# Nanobody mutations at the surface of a carboxymuconolactone decarboxylase family protein

The starting design is a 119-residue nanobody (VHH) modelled against a carboxymuconolactone decarboxylase family protein from Actinomycetes. All structures and effects described here are computed predictions, with no binding measurements behind them.

Target sequence: MDADRSERLGDIADDQLTDTQRTAIQRIVSGPRGGIAGPFVPLLRSPDLMNHLQAVGAFLRFQSSLPSQAIEVAVLAVARHWDQQFEWGHHHPLAVESGVPLSVIDEIEQRQRPTSGPEALAVTWDCATMMLDTGELDDATYDAGLAVLTEQGLVELIVTVGYYTTLAFVMNVAHTPAPPGPRLTIDRPSRARLCTNFGR

Starting nanobody sequence: QVQLVESGGGLVQAGGSLRLSCAASGITVEYYNMGWYRQAPGKERELVAGILPGHTITYYADSVKGRFTISRDNAKNTVYLQMNSLKPEDTAVYYCAASKYDNGEKRYWGQGTQVTVSS

Backbone model:
């Protein structure tokens, strides 16, 4: 949508990096992520917070009780909801590698319940999108989530949706450039442009 | 197919300088976490320097900070390590590495180039 917007909270010159920022970078690089990109560039402005968020994200990505397919479906649902191009472009190939069918990814992009794949992924999508739309789960969706994901999996899904929403906010405010690769089709106006002072 | 080819290693006296190059194919260095690692005999491979994808933010091991500089030339698809004020402790095989952020521990490695610093 705004592909050419100037990045905010982007590069930091080497002579302006603090020792705390350098230490935070080294901690992430030495960990399971293997590098830094995306939301961690703006987050460098708060390096201690960055490291706490990194630790949560590493757990969700590499140590969750959820299958990788369920994590990736949830992340793609968050990216579609917030029109977040970095999250979409980064996670689309990860979802494919984890075994999420392309038809499921296409349904998510079109804001449709992914009925072309395993029911567990459709239930995951139901939970993620209801939380994004309403901030809660109704009884039927909660019961379906428990049945498919267990209590531990459902808690980890809730945190996944919130975590990637946090990253989507960071990157949308920072105008973080998307990686090369798959892009969301922009199918509606920017929410910020729809929020006007008119009629307040 | 990803290939990383290091060059520029050699023998140098303490206090001297070397510039290592890493020519990449099969990836675009601008969009990967590019870094240099080194391994001395009997030691584990350790991070030396890295540069963030899509940005100019760099990071260094404490042992080389202020002496080594990593840089990237996107047009040549090449990453460099300028090594100044070399010490015998810098003697190692130096490896170029590339990884995609948040893709597990999957890294591509070059074959390495020997750097030997004589006292």
């Amino acid at each position: 949508m705004d592909a050419d917007r100037s990045e905010r909270l982007g590069d930091i010159a080497d002579d302006q990096l603090t020792d705390t920022q350098r230490t935070a970078i080294q901690r992430i690089v030495s960990g399971p992520r293997g590098g830094i990109a995306g939301p961690f560039v703006p987050l460098l402005r708060s390096p201690d917070l960055m490291n706490h968020l990194q630790a949560v994200g590493a757990f969700l990505r590499f140590q969750s009780s959820l299958p990788s397919q369920a994590i990736e479906v949830a992340v793609l649902a968050v990216a579609r909801h917030w029109d977040q191009q970095f999250e979409w472009g980064h996670h689309h190939p990860l979802a494919v590698e984890s075994g999420v069918p392309l038809s499921v990814i296409d349904e998510i992009e079109q804001r449709q319940r992914p009925t072309s794949g395993p029911e567990a992924l459709a239930v995951t999508w139901d939970c993620a999108t209801m939380m994004l739309d309403t901030g809660e789960l109704d009884d039927a969706t909660y019961d379906a989530g428990l049945a498919v994901l267990t209590e531990q999996g459902l808690v980890e899904l809730i945190v996944t949706v919130g975590y990637y929403t946090t990253l989507a906010f960071v990157m949308n405010v920072a105008h973080t450039p998307a990686p090369p690769g798959p892009r969301l089709t922009i199918d509606r106006p920017s929410r910020a442009r729809l929020c006007t002072n008119f009629g307040r | 197919q990803v290939q990383l080819v290091e060059s520029g290693g050699g023998l140098v006296q303490a206090g001297g300088s070397l510039r290592l190059s890493c020519a990449a194919s099969g990836i675009t260095v601008e969009y990967y976490n590019m870094g240099w690692y080194r391994q001395a005999p009997g030691k584990e491979r350790e991070l030396v320097a890295g540069i963030l994808p899509g940005h100019t933010i760099t990071y260094y091991a404490d042992s080389v900070k202020g002496r080594f500089t990593i840089s990237r030339d996107n047009a040549k698809n090449t990453v460099y390590l300028q090594m100044n004020s070399l010490k015998p402790e810098d003697t190692a095989v130096y490896y170029c590495a590339a990884s995609k952020y948040d893709n597990g521990e999957k890294r591509y490695w070059g074959q390495g180039t020997q750097v030997t610093v004589s006292s």

Residues are numbered sequentially along each chain, without an antibody numbering scheme.

The nanobody sits across a target loop that includes R33 to A37. From CDR1, N33 hydrogen-bonds to the backbone of target I36, and Y31 rests on target P180. CDR2 runs from this loop toward the acidic target residues E7 and D11, then on to the helix bearing I25 and V29. In CDR3, Y101 lies among target I36, A37, F40, F86 and H90, while D102 pairs with target R33 and R61. Each mutant is built on the running best and compared with it.

## 1. H55F

With H55F in CDR2, predicted binding is much weaker. The histidine hydrogen-bonds to target E7 and packs against E7, G10, D11 and V41, whereas the mutant has no reliable pose. Phenylalanine keeps a ring but cannot donate a hydrogen bond, which probably suits these acidic neighbours poorly.

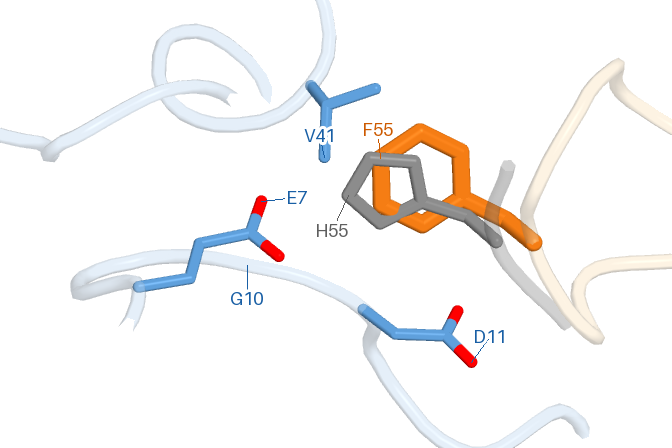
H55F beside target E7, G10, D11 and V41, with the old side chain in gray, the new one in orange and target residues in blue. These views use one predicted model apiece and draw its polar contacts as dashes; a bond that most other predictions lack is treated as absent in the text.

## 2. Y59E

The CDR2 mutation Y59E makes predicted affinity fall sharply. The tyrosine lies against target I25 and V29, and with glutamate in its place the complex cannot be modelled with confidence. A likely reason is that a charged carboxylate is costly to bury against two aliphatic side chains.

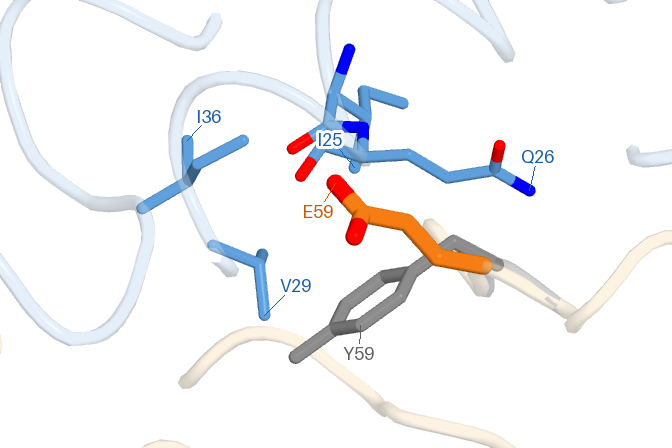
Y59E laid onto the earlier design's pose, with target I25, Q26, V29 and I36.

## 3. Y59S

Y59S is expected to be a far weaker binder. The ring that covers target I25 and V29 is gone, and no dependable pose emerges. Serine is uncharged, so charge cannot be the whole story at this position; the loss of a broad packing surface would account for both mutants.

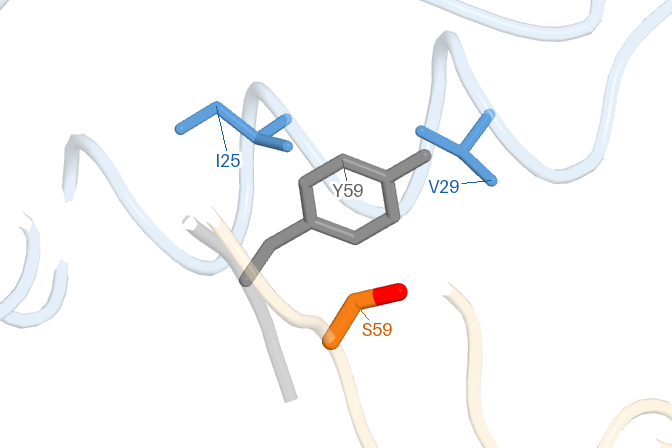
Y59S with target I25 and V29.

## 4. S99D

S99D, in CDR3, leaves predicted binding about the same. The serine hydrogen-bonds to the backbone of target G34, while aspartate only packs against that residue. Binder Y101 also loses its hydrogen bond to target R33. Neither bond appears essential here, and the starting design remains the running best.

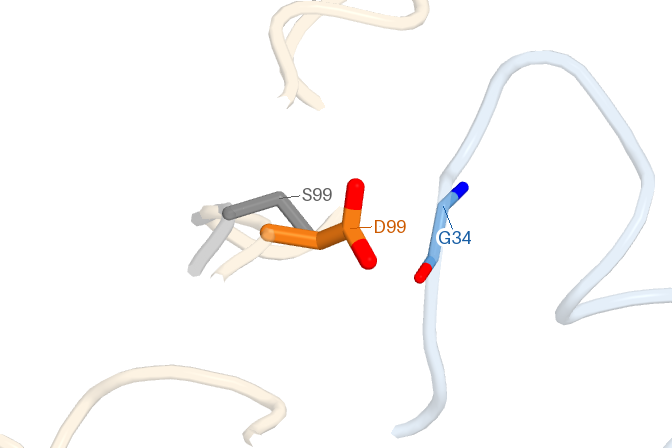
S99D with target G34.

## 5. D102S

The CDR3 mutant D102S is predicted to bind more weakly. The aspartate forms salt bridges with target R33 and R61, hydrogen-bonds to both through its backbone and packs on H90. Serine merely grazes target R61, F62 and H90.

Elsewhere, binder S99 loses its bond to target G34, binder E105 comes near the like-charged target E97, and binder I57 gains a backbone hydrogen bond to target D11. The most plausible cost is the removal of a negative charge from between two arginines.

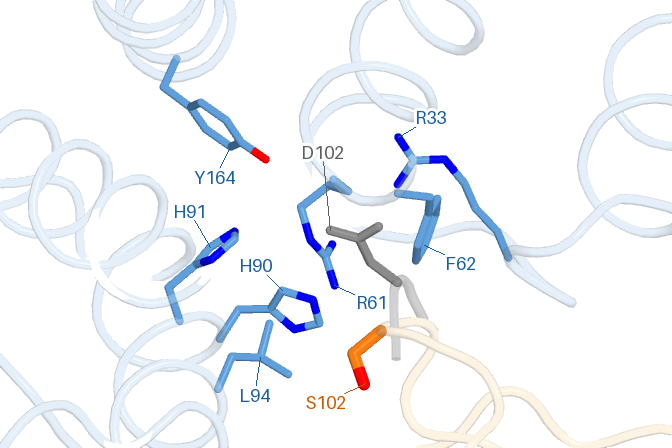
D102S with nearby target residues, including R33, R61, F62 and H90.

## 6. H55W

H55W comes out far behind in the prediction. In place of the histidine's fit among target E7, G10, D11 and V41, there is no trustworthy binding arrangement. Tryptophan can donate a hydrogen bond, but its larger ring may be unable to fit while presenting that donor to E7. Together with H55F, this suggests a site that prefers a compact polar side chain.

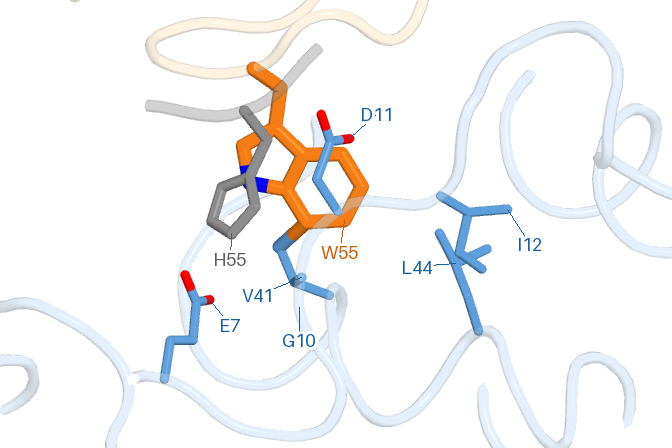
H55W with target E7, G10, D11, I12, V41 and L44.

## 7. I57D

Predicted affinity drops steeply with I57D in CDR2. The isoleucine packs against target D11, and the aspartate mutant cannot be placed confidently. Exchanging a hydrocarbon side chain for a carboxylate beside another carboxylate probably introduces repulsion as well as removing packing.

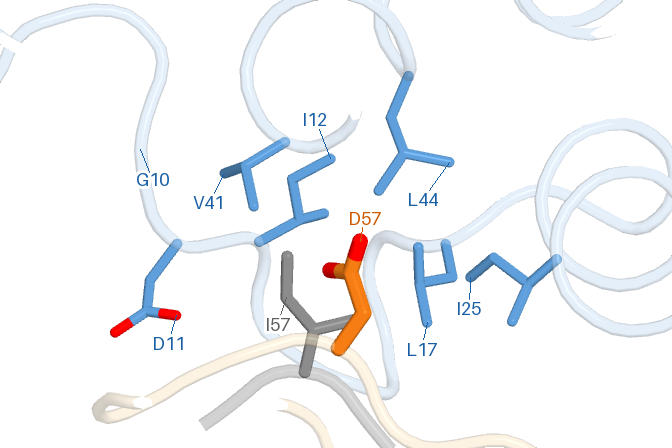
I57D laid onto the earlier design's pose, with target residues including D11, I12, L17 and V41.

## 8. S99Y and R107I

Combining S99Y and R107I in CDR3 gives much weaker predicted binding. Beforehand, S99 hydrogen-bonds to the backbone of target G34, and R107 only brushes target V29 and G34; afterwards the pose is uncertain. Since S99D gives up the same hydrogen bond at no evident cost, that loss alone is an unlikely explanation. Tyrosine may crowd the target loop, or the arginine may support the shape of CDR3, but the two mutations cannot be separated.

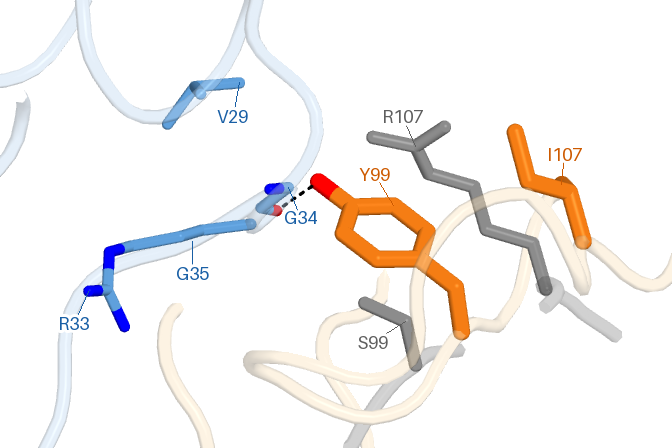
S99Y and R107I with target V29, R33, G34 and G35.

## 9. L52I

With L52I in CDR2, predicted binding is much stronger. Both side chains pack on target I36, and the one new contact is between binder I57 and target L17. So small a change in contacts does not explain so large an effect. Isoleucine branches closer to the backbone than leucine and may settle CDR2 in a better-fitting shape. This mutant becomes the running best.

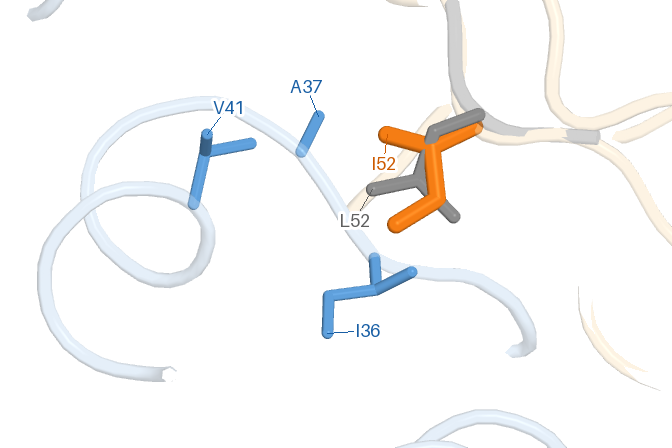
L52I with target I36, A37 and V41.

## 10. N33D

The CDR1 mutation N33D lowers predicted affinity. Aspartate, like asparagine, packs on target G35 and hydrogen-bonds to the backbone of I36. The differences lie elsewhere: binder D102 trades its backbone hydrogen bond with target R33 for a packing contact, and binder L47 meets target V29. A charge held against the loop backbone may be less favorable than a neutral amide, although the contacts leave the cause open.

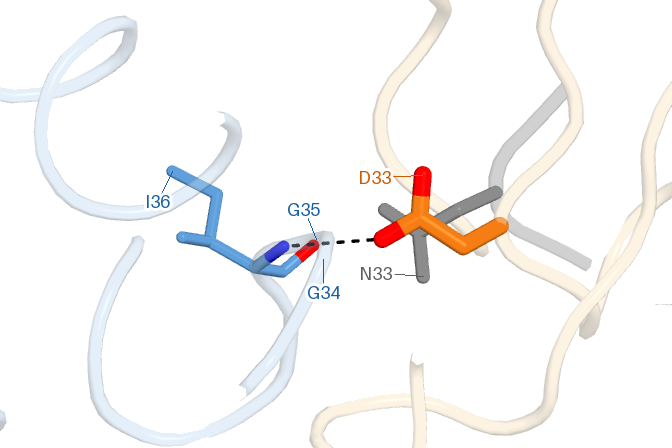
N33D with target G34, G35 and I36.

## 11. T56Y

Predicted affinity is essentially unchanged by T56Y in CDR2. The threonine hydrogen-bonds to target D11 through both backbone and side chain. Tyrosine loses the side-chain bond but keeps the backbone bond and the packing, suggesting that this position has room for a larger residue. The mutation is not carried forward.

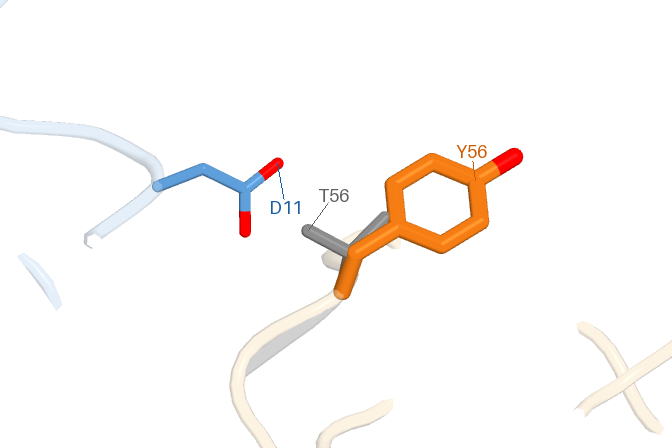
T56Y with target D11.

## 12. Y59I

Y59I is predicted to bind far more weakly. The tyrosine's contact with target I25 and V29 again gives way to an unresolved pose. Isoleucine is nonpolar, so hydrophobicity alone does not seem sufficient. All three replacements lack the reach and flat face of an aromatic ring, which is probably what this helix surface needs.

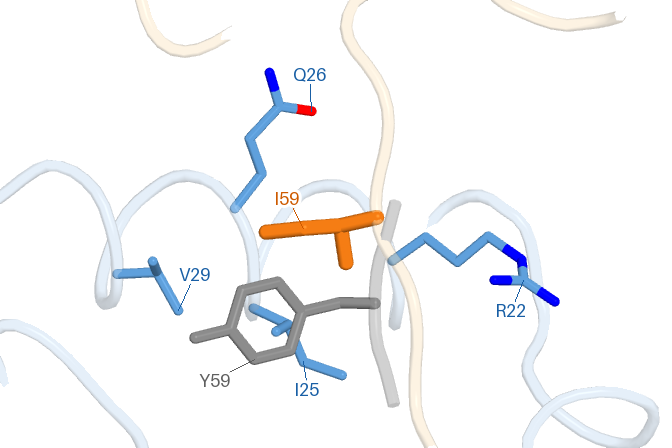
Y59I with target R22, I25, Q26 and V29.

## 13. G54L

The CDR2 mutant G54L is expected to be a stronger binder. Glycine makes no persistent contact, whereas leucine reaches target P177 and P179. Proline rings offer nonpolar surface, and covering them plausibly supplies the gain.

Other contacts shift too: binder H55 now touches target P177, binder I57 moves from target L17 to V41, and binder K106 forms a salt bridge with target E97. G54L joins L52I in the running best.

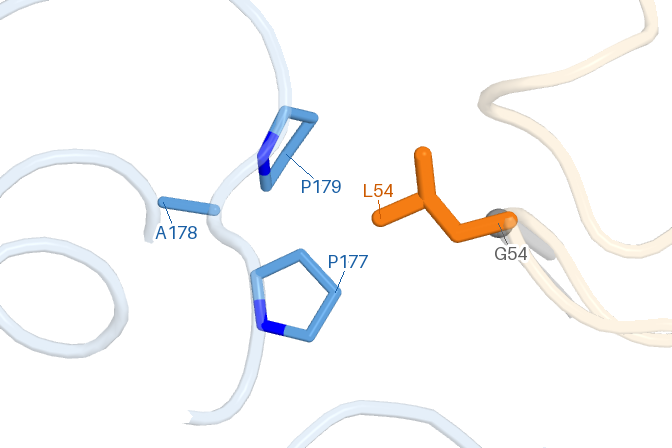
G54L with target P177, A178 and P179.

## 14. K100L and G104S

The CDR3 pair K100L and G104S comes out ahead in the prediction. Position 100 stays peripheral, with lysine skimming target R33 and leucine skimming target H90. At position 104, glycine has a backbone hydrogen bond with target R33. Serine keeps it and adds bonds to the backbone of target P32 through both its own backbone and its hydroxyl.

Closer pairing with the loop could explain the gain, as could the removal of a positive charge near R33. Neither mutation is tested alone, so the credit belongs to the pair, and both enter the running best.

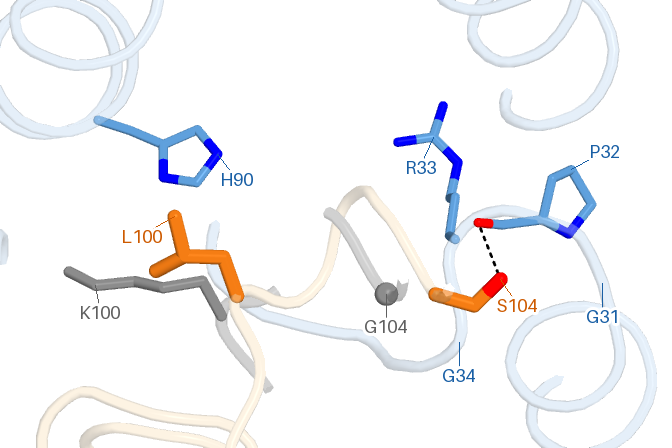
K100L and G104S with target G31, P32, R33, G34 and H90.

## 15. T56S

T56S makes no appreciable difference to predicted binding. Serine preserves both the backbone and side-chain hydrogen bonds to target D11, although binder N33 no longer packs on target G35. The threonine methyl group thus seems to contribute little, consistent with the tolerance seen for tyrosine. The running best keeps T56.

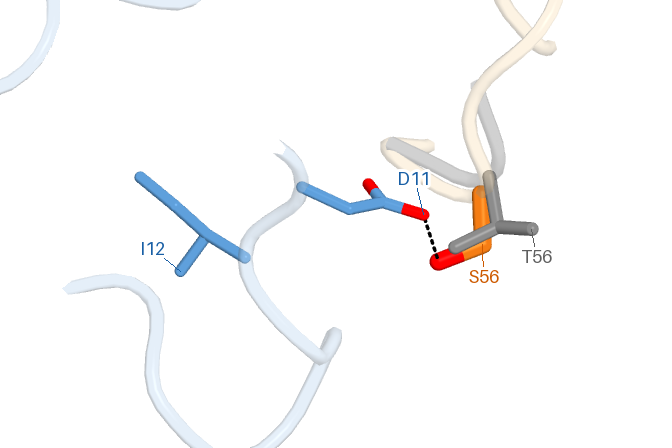
T56S with target D11 and I12.

## 16. H55N and T56R

Predicted affinity falls when H55N and T56R are made together. Asparagine hydrogen-bonds to target D11 instead of E7, and of the histidine's packing on E7, D11, V41 and P177 it retains only V41. Arginine keeps the backbone bond to D11 and replaces the threonine hydroxyl's bond with a salt bridge.

Binder I57 loses its backbone bond to target D11 and its contact with V41, and binder Y101 leaves target G35. The new salt bridge apparently does not offset these losses. The earlier sensitivity of position 55 makes H55N a suspect, but the effects are not isolated.

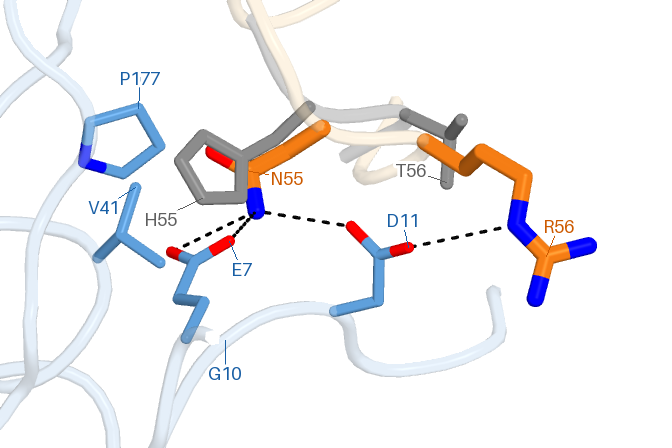
H55N and T56R with target E7, G10, D11, V41 and P177.

## 17. N103S

N103S, in CDR3, is expected to be a weaker binder. The asparagine packs on target F62 and pairs its backbone with that of R33, while serine instead hydrogen-bonds to target E97. Binder S104 loses all its hydrogen bonds to target P32 and R33. Binder Y101 gains a backbone bond to target H90 and binder D102 a salt bridge with R33, but these seem not to compensate for the lost pairing between the two loops.

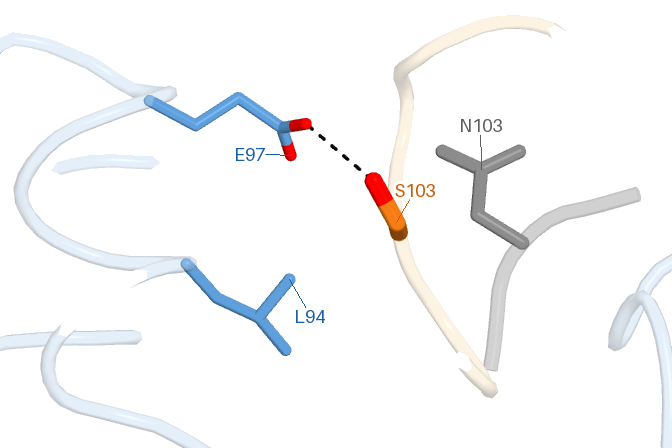
N103S with target L94 and E97, with the old binder laid onto the new pose.

## The final design

The best design overall is mutant 14, which carries L52I, G54L, K100L and G104S. It is predicted to bind much more tightly than the starting design, and its interface is modelled with confidence.

Final nanobody sequence: QVQLVESGGGLVQAGGSLRLSCAASGITVEYYNMGWYRQAPGKERELVAGIIPLHTITYYADSVKGRFTISRDNAKNTVYLQMNSLKPEDTAVYYCAASLYDNSEKRYWGQGTQVTVSS

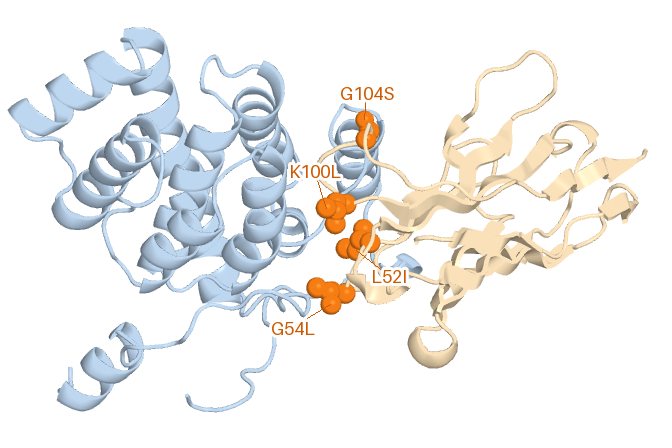
The whole final complex, with the target in pale blue, the binder in pale orange and side chains that differ from the start as orange spheres.

## What this target wants from a binder

In CDR2, the predictions favor isoleucine at binder position 52 against target I36, leucine at 54 over target P177 and P179, and histidine at 55 beside target E7. They also favor a nonpolar residue at 57 and tyrosine at 59 across target I25 and V29. Position 56 accepts threonine, serine or tyrosine, each keeping a backbone bond to target D11.

Along the target's P32 to A37 loop, the predictions favor a neutral asparagine at binder position 33 and backbone pairing through binder N103 and S104, the latter tested only alongside L100. An acidic residue at 102 suits target R61. Binder Y101 packs extensively near target F40, F86 and H90, although it is never varied.

The changes to avoid, according to the predictions, are larger rings at binder position 55, aspartate at 33 or 57, loss of the ring at 59, and serine at 102 or 103. The pairs S99Y with R107I and H55N with T56R are also disfavored.